Side-chain replacements in an antibody against mannose-6-phosphate isomerase

The surface this antibody Fv covers on bacterial mannose-6-phosphate isomerase consists mostly of strands and loops, where arginines and acidic residues lie among hydrophobic patches.

Target sequence: MSEKTPLEAGYGAGIIEDVRPWGKFRRFPHGDAGSIKIITVEPGGRLSLQFHDGRAEFWVVLDAGLEITVGDRVWLAAPNEEVVIPRRVPHRLRNVGRAAARILEIWIGRSAESDIVRLSDDYGRK

Starting design: VH: EVQLVQSGAEVKKPGASVKVSCKASGYTFDYFAIHWVRQAPGQGLEWIGGIFPEIGKPFYRRKFQGRVTMTADTSTSTVYMELSSLRSEDTAVYYCARTDRKYRSGFGYWGQGTLVTVSS VL: DVQVTQSPSSLSASVGDRVTITCRSSQNVSIRYNLSTLSWYLHKPGKAPQLLIYEISNRASGVPDRFSGSGSGTDFTLTISSLQPEDFATYYCQQKDPERSTFGQGTKVEIK

Predicted structure:
């Protein structure tokens, strides 16, 4: 009965896998919402340093071995560590471990300026 | 071993500009920002700004916006800080500094300092 | 810009004394989500500054156990439990965000 009926039966067809020199990412269908990604970085891989004008990001570290850059801060992140990337702050991932390592990335770009300000209250004004 | 080696002392007249260099070695230059900090005689440490070498993006303390220019030359692993419209209160020892991965955001590496003297 | 104020501006002490230096930031310091931080430095004339404490309370490599940092919110403390001859120097706290930094005005510790 249910073999062909549920909308979720076609969900997997919307998953996009994009292979890059540092590894790959898989993007899941999300409608009008922002982006939610699991980024996999291969051993020795690194992303280019980037920043974004119109969005902030929230990261959850899934695996050990990732060196994280947020602004001038560079550190070896622990699994389950949570990181806020403010708008316009340069950021990067680099895998310095021996195994592939993953991070969950959530965009905070559809929120109003008040929502971004609320996330930076732990950060302080400026 | 990480090293930051700065250019030598400078004597300048008021109204001139000075350009101090900071040559980095012992690490991948693009991976870390380089900051500049100064200390005038009898004064405390004062942060000026920094630069992300990989993308050439500087960030300045508001007080120095408009008078300071920071650049990076990846081919020589060197950062430059240029301060214009010099005044006597710009007389200071200028340091470049880098964060240490072990200390998250702490400045674990410092150059030897460059004395800049502004006098008529 | 964030304002960072140290107290006292200077003090005189003898070898063996317990020394306490305070630092107040005009903005809340939160290391949660790696948003901001507070560090302590030692500075002697003719030398580059030396990192003592990072992320409020962690000693940098090679820093003796007599140095400790504590605090939260806007109020922070560096303590030297038993002052040694090599500890006569000027001490600075530093508040940092991802792209901004502010040093306190410094606390000079002098031999009595």
């Amino acid at each position: 009965m249910s073999e062909k009926t549920p909308l979720e039966a076609g969900y997997g067809a919307g998953i996009i896998e994009d292979v890059r020199p540092w590894g790959k990412f898989r993007r899941f269908p999300h409608g009008d919402a922002g982006s939610i990604k699991i980024i996999t970085v291969e051993p020795g891989g690194r992303l280019s340093l980037q920043f974004h004008d119109g969005r902030a990001e929230f990261w959850v570290v899934l695996d050990a071995g990732l060196e994280i850059t947020v602004g001038d801060r560079v550190w070896l992140a622990a699994p389950n560590e949570e990181v806020v990337i403010p708008r316009r702050v340069p950021h990067r991932l680099r895998n310095v471990g021996r195994a592939a390592a993953r991070i969950l990335e959530i965009w905070i770009g559809r929120s109003a300026e008040s929502d971004i300000v609320r996330l930076s209250d732990d950060y302080g004004r400026k | 071993e990480v090293q930051l080696v700065q250019s030598g002392a400078e004597v300048k007249k008021p109204g001139a500009s000075v350009k101090v260099s900071c040559k980095a070695s012992g690490y991948t230059f693009d991976y870390f920002a380089i900051h500049w900090v100064r200390q005038a005689p009898g004064q405390g440490l004062e942060w000026i700004g920094g630069i992300f070498p990989e993308i050439g993006k500087p960030f300045y303390r508001r007080k120095f916006q408009g008078r300071v220019t920071m650049t990076a030359d990846t081919s020589t692993s060197t950062v430059y800080m240029e301060l214009s419209s010099l005044r006597s209160e710009d007389t200071a020892v200028y340091y470049c500094a880098r964060t240490d991965r072990k200390y998250r955001s702490g400045f674990g590496y410092w150059g030897q300092g460059t004395l800049v003297t502004v006098s008529s | 810009d964030v304002q960072v104020t140290q107290s006292p501006s200077s003090l005189s002490a003898s070898v063996g004394d317990r020394v306490t230096i305070t630092c107040r930031s005009s903005q809340n310091v939160s290391i949660r989500y790696n948003l901001s931080t507070l560090s302590w430095y030692l500075h002697k004339p003719g030398k580059a500054p030396q990192l003592l404490i990072y992320e409020i309370s962690n000693r940098a490599s090679g820093v003796p156990d007599r140095f400790s940092g504590s605090g939260s919110g806007t109020d922070f403390t560096l303590t030297i439990s038993s002052l040694q001859p090599e500890d006569f120097a000027t001490y600075y706290c530093q508040q940092k965000d991802p792209e901004r930094s502010t040093f306190g005005q410094g606390t000079k510790v002098e031999i009595k």

All structures and binding outcomes here are computed predictions, not assay results. Numbering runs sequentially along each chain. Binder residues are marked VH or VL, and unmarked residues belong to the target. Each variant is made from and compared with the working design, the best so far.

Variant 1. VH E54 forms salt bridges with target R46 and R92 and hydrogen-bonds to the L49 backbone, while VL D97 rests against Y123. Is predicted binding worse or better with E to Q at VH position 54 plus D to F at VL position 97? Prediction: Worse. No reliable pose emerges. Losing the salt bridges is a plausible cause, but the two replacements cannot be separated here.

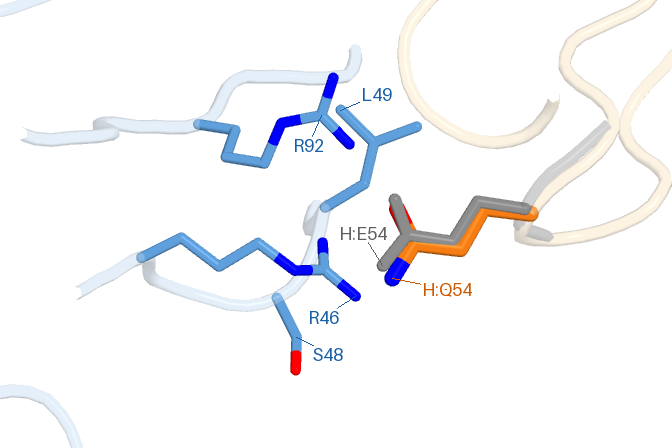
E to Q at VH position 54 is overlaid on the earlier pose, with the old side chain gray, the new one orange, and target R46, L49 and R92 blue. Throughout, dashed lines are the polar contacts of just the one model drawn; the description keeps to bonds found in a majority of the models.

Variant 2. VL P98 touches target R73, V89 and Y123 and shares a backbone hydrogen bond with D72. What verdict would you give P to W at this position? Prediction: Neutral; computed binding is about flat. Tryptophan keeps the backbone bond and lies against V70, P86 and V89. Contacts elsewhere are both gained and lost, and may balance out. The replacement is not kept.

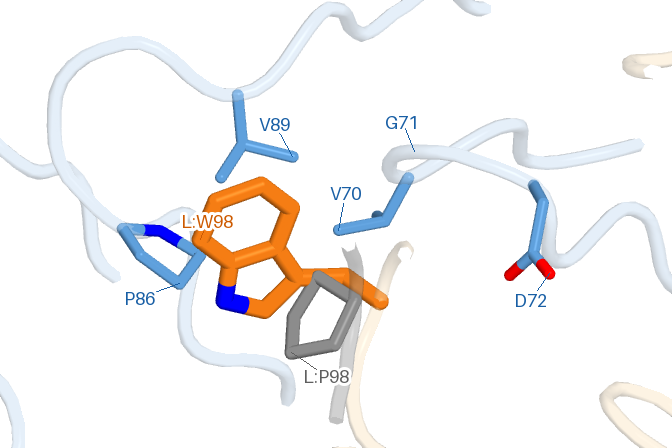
P to W at VL position 98 is shown in the new pose with target V70, D72, P86 and V89.

Variant 3. VH R101, in CDR-H3, pairs with target E67 and touches V74 and W75, though it lies near the like-charged R94. Is R to E at this position enhancing, neutral or detrimental for modelled affinity? Prediction: Detrimental. The variant cannot be placed with confidence. Glutamate probably turns attraction to E67 into repulsion, outweighing any benefit near R94.

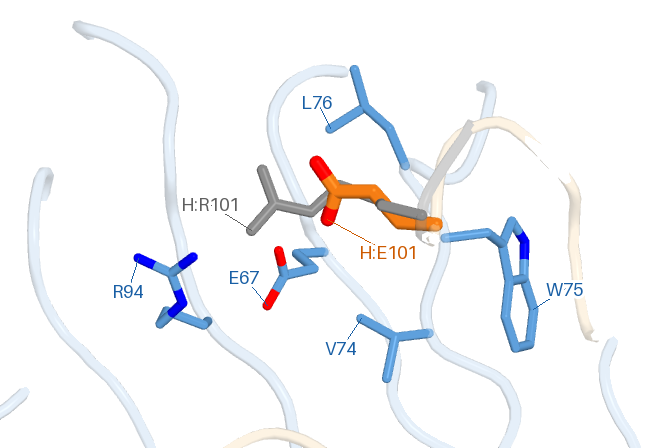
R to E at VH position 101 is overlaid on the earlier pose beside target E67, V74, W75 and R94.

Variant 4. VH E54 bridges target R46 and R92 and contacts L49. Does E to V at this position leave predicted binding intact? Prediction: No, it impairs binding severely. No dependable pose is available, but valine can form neither salt bridges nor side-chain hydrogen bonds, which likely makes it a poor partner for these arginines.

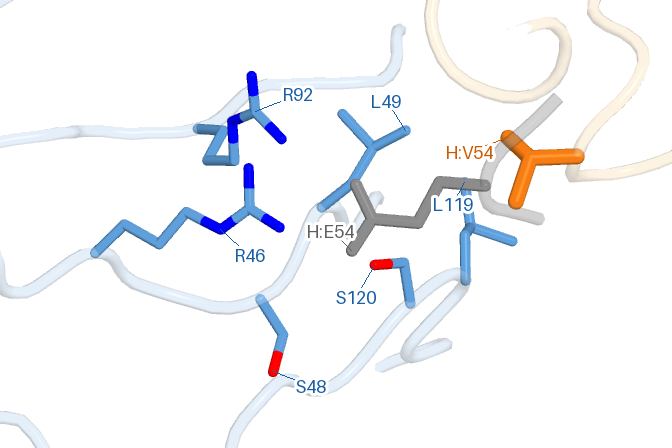
E to V at VH position 54 appears with target R46, L49 and R92.

Variant 5. VH A33, in CDR-H1, sits against target D72. Is binding expected to be worse or better with A to R at this position? Prediction: Worse. The pose is uncertain. Although arginine complements aspartate in charge, D72 already engages VH H35, VH T99 and VL K96, so there may be no room for a long side chain.

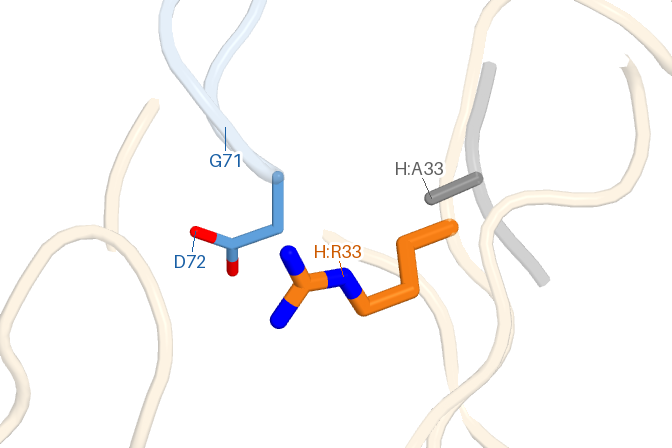
A to R at VH position 33 appears beside target G71 and D72.

Variant 6. VH F32 leans on target V74, while VL L35 touches V84 and Y123 and hydrogen-bonds through its backbone to R73. How would you judge F to I at VH position 32 together with L to I at VL position 35? Prediction: Unfavourable; modelled binding goes down. No trustworthy pose shows why. Isoleucine branches close to the backbone and might fit less well at either site.

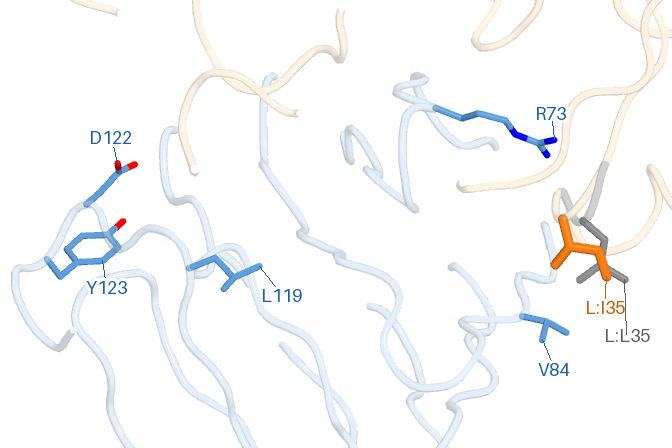
L to I at VL position 35 is drawn with target R73, V84 and Y123.

Variant 7. In CDR-L1, VL Q27 touches target G124, while VL N34 contacts W75 and hydrogen-bonds to E81 and R73. How would you classify Q to H at VL position 27 with N to Y at VL position 34? Prediction: Neutral for computed affinity. Histidine makes no lasting contact, whereas tyrosine retains the hydrogen bonds and spreads over R73, W75, E81 and V83. The effects may cancel or both be small. Neither replacement is kept.

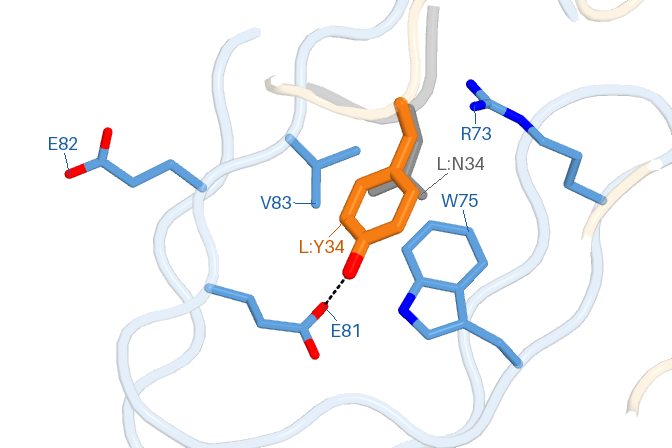
N to Y at VL position 34 is shown among target R73, W75, E81 and V83.

Variant 8. VH S105, in CDR-H3, lies against target R73. Does S to G at this position leave predicted binding intact? Prediction: Yes, and it improves it. Glycine only grazes R73, but VL Y33 gains contact with G12 and I15, and VH R101 no longer sits close to R94. A smaller, more flexible residue may let the loops settle better. This becomes the working design.

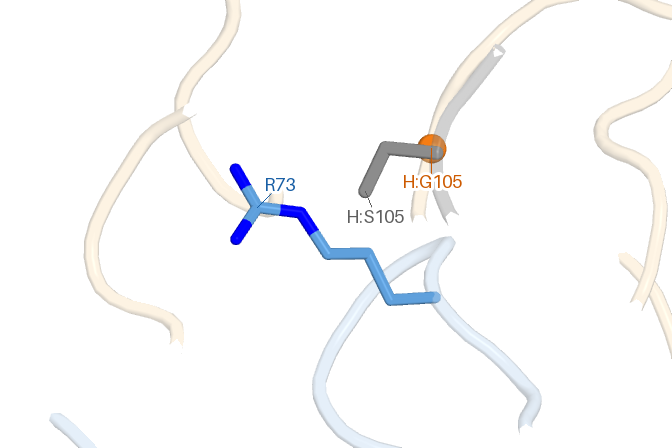
S to G at VH position 105 is shown in the new pose beside target R73.

Variant 9. VH Y31, in CDR-H1, rests on target R46, R92 and R94, with a backbone hydrogen bond to R92. Is modelled binding worse or better with Y to D at this position? Prediction: Better. Aspartate keeps the backbone bond and forms salt bridges with these arginines, suggesting that negative charge suits the cluster better than an aromatic ring does. The replacement is carried forward.

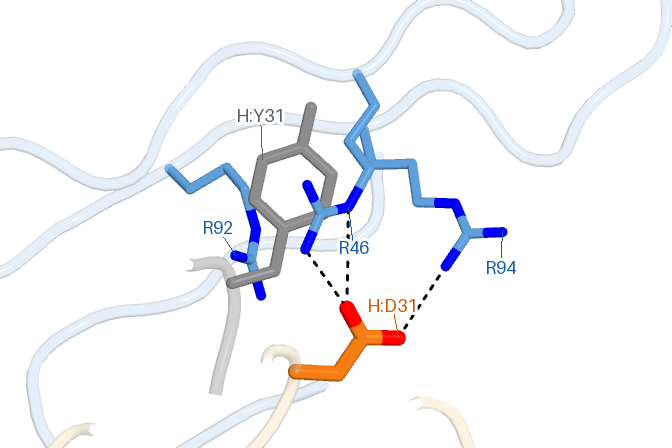
Y to D at VH position 31 appears with target R46, R92 and R94.

Variant 10. In CDR-L3, VL P98 now touches target V70 and V89 and retains its backbone bond to D72, while VL R100 has no stable partner on the target. What verdict would you give P to Y at VL position 98 plus R to Y at VL position 100? Prediction: Favourable; computed binding goes up. The pose shifts: VL Y98 covers V70, P86 and V89 and hydrogen-bonds to the V84 backbone, VL Y100 meets Y123 and R125, and VL D97 gains a salt bridge to R125. Added aromatic contact probably helps, though neither tyrosine can be credited alone. Both join the working design.

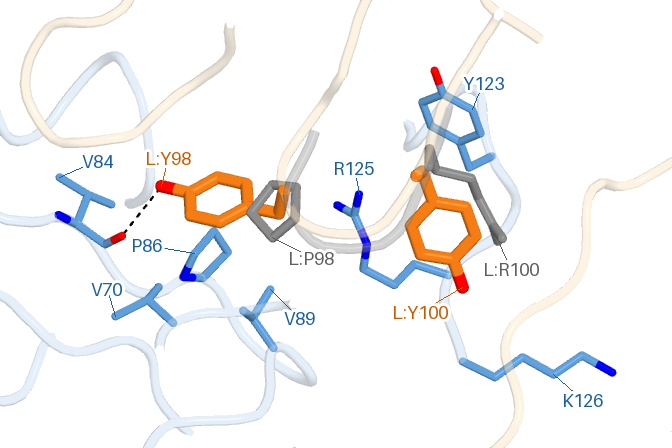
P to Y at VL position 98 and R to Y at VL position 100 are shown in the new pose with target V70, V84, P86, V89, Y123 and R125.

Variant 11. VH I55, in CDR-H2, nestles against target L49, F51 and P90. Is I to F at this position enhancing, neutral or detrimental for predicted affinity? Prediction: Detrimental. Phenylalanine touches the same residues, so the contacts do not explain the loss. Its flat ring may match the patch's shape less well.

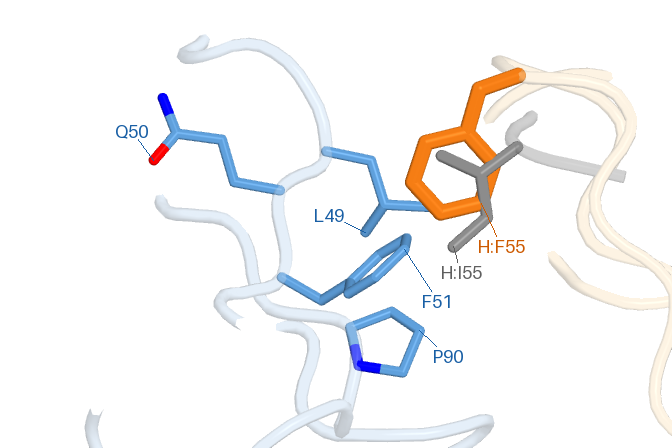
I to F at VH position 55 is drawn against target L49, F51 and P90.

Variant 12. VH D31 forms salt bridges with target R46, R92 and R94, despite the nearby acidic E67. Does D to N at this position leave computed binding intact? Prediction: No, it weakens binding. Asparagine makes only a hydrogen bond to R46. Because the two side chains are similar in size, charge is the likely difference.

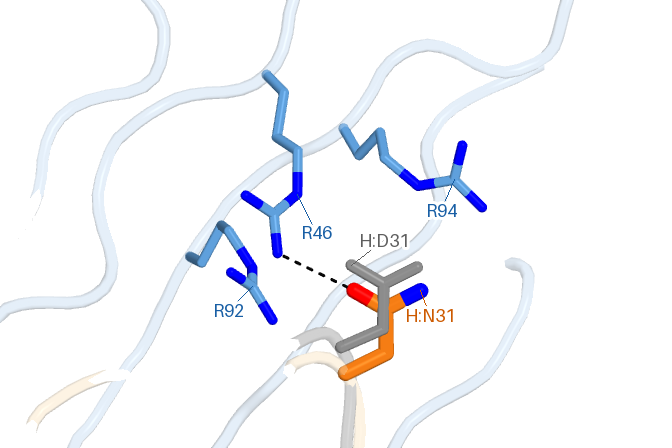
D to N at VH position 31 appears beside target R46, R92 and R94.

Variant 13. VL D97 touches target Y123 and holds R125 through a salt bridge and a backbone hydrogen bond. Is predicted binding worse or better with D to W at this position? Prediction: Neither; it is about unchanged. Tryptophan contacts P86, L119 and Y123, perhaps offsetting the salt bridges to R125 lost here and at VL E99. The working design keeps aspartate.

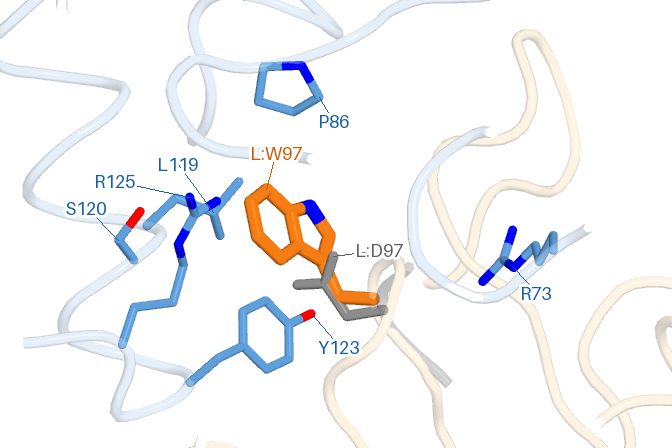
D to W at VL position 97 is shown with target P86, L119, Y123 and R125.

Variant 14. VL Y33 contacts target G12, F58, E82, V83 and V84, while VL Y98 covers V70, P86 and V89; both hydrogen-bond to the V84 backbone. How would you judge Y to W at VL position 33 with Y to K at VL position 98? Prediction: Strongly unfavourable; modelled binding falls sharply. In a shifted pose, tryptophan trades G12 and V83 for I116 and S120 and hydrogen-bonds to E82. Lysine loses V70 and the bond to V84, and VL D97 loses its salt bridge. Placing a charge on a hydrophobic patch may be costly, but the larger ring could also contribute.

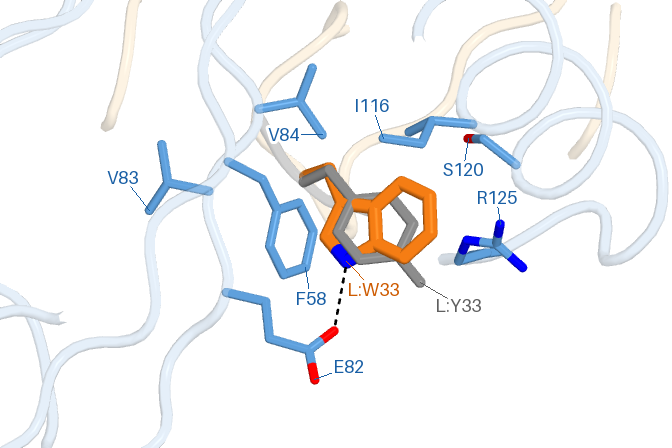
Y to W at VL position 33 is shown in the new pose with target F58, E82, V84, I116 and S120.

Variant 15. VH F32 touches target V74, and VH I55 sits against L49, F51 and P90. How would you classify F to I at VH position 32 combined with I to T at VH position 55? Prediction: Highly detrimental to computed affinity. VH I32 still reaches V74, but VH T55 retains only L49. Lost hydrophobic contact is a likely factor, although neither replacement is tested alone.

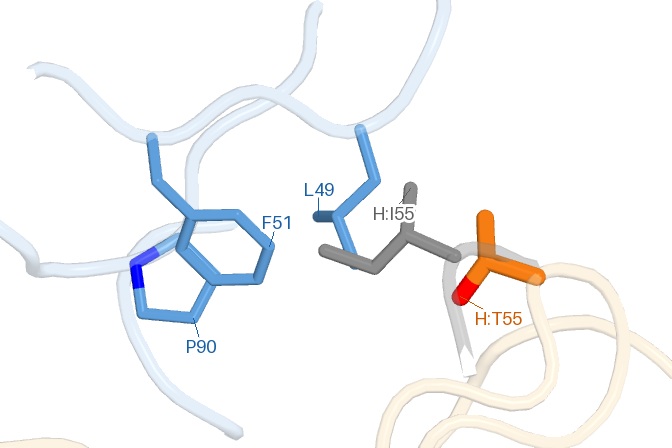
I to T at VH position 55 appears with target L49, F51 and P90.

The best design overall is variant 10, which carries VH D31, VH G105, VL Y98 and VL Y100. Its interface is confidently modelled, and it is predicted to bind far better than the starting design.

Final design: VH: EVQLVQSGAEVKKPGASVKVSCKASGYTFDDFAIHWVRQAPGQGLEWIGGIFPEIGKPFYRRKFQGRVTMTADTSTSTVYMELSSLRSEDTAVYYCARTDRKYRGGFGYWGQGTLVTVSS VL: DVQVTQSPSSLSASVGDRVTITCRSSQNVSIRYNLSTLSWYLHKPGKAPQLLIYEISNRASGVPDRFSGSGSGTDFTLTISSLQPEDFATYYCQQKDYEYSTFGQGTKVEIK

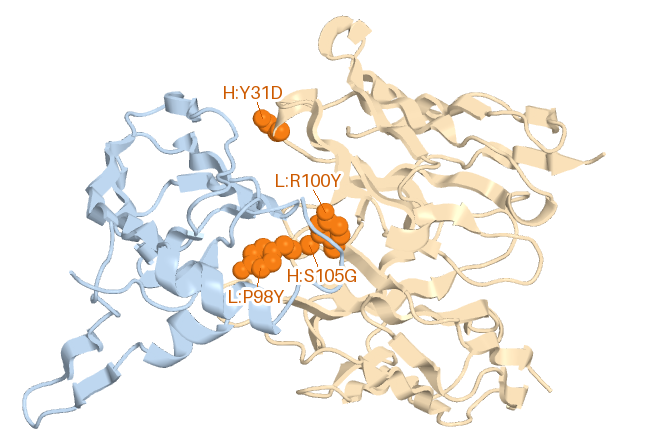
The whole final complex shows the target in pale blue and the binder in pale orange, with side chains that differ from the start as orange spheres.

Against this target, the predictions favor acidic side chains at VH positions 31 and 54, facing the cluster of R46, R92 and R94, and arginine at VH position 101, facing E67. They favor isoleucine at VH position 55 for the L49, F51 and P90 patch, and small residues beside D72 and R73: alanine at VH position 33 and glycine at VH position 105. Tyrosines at VL positions 98 and 100 are favored as a pair, covering V70, P86 and V89 and reaching Y123 and R125. VL position 97 accepts either aspartate or tryptophan.

The predictions argue against neutralizing the VH acids, reversing the charge at VH position 101, or placing arginine at VH position 33 or phenylalanine at VH position 55. With less certainty, since the evidence comes from paired replacements, they support keeping VH F32, VL Y33 and VL L35, and avoiding polar or charged side chains on the hydrophobic patches.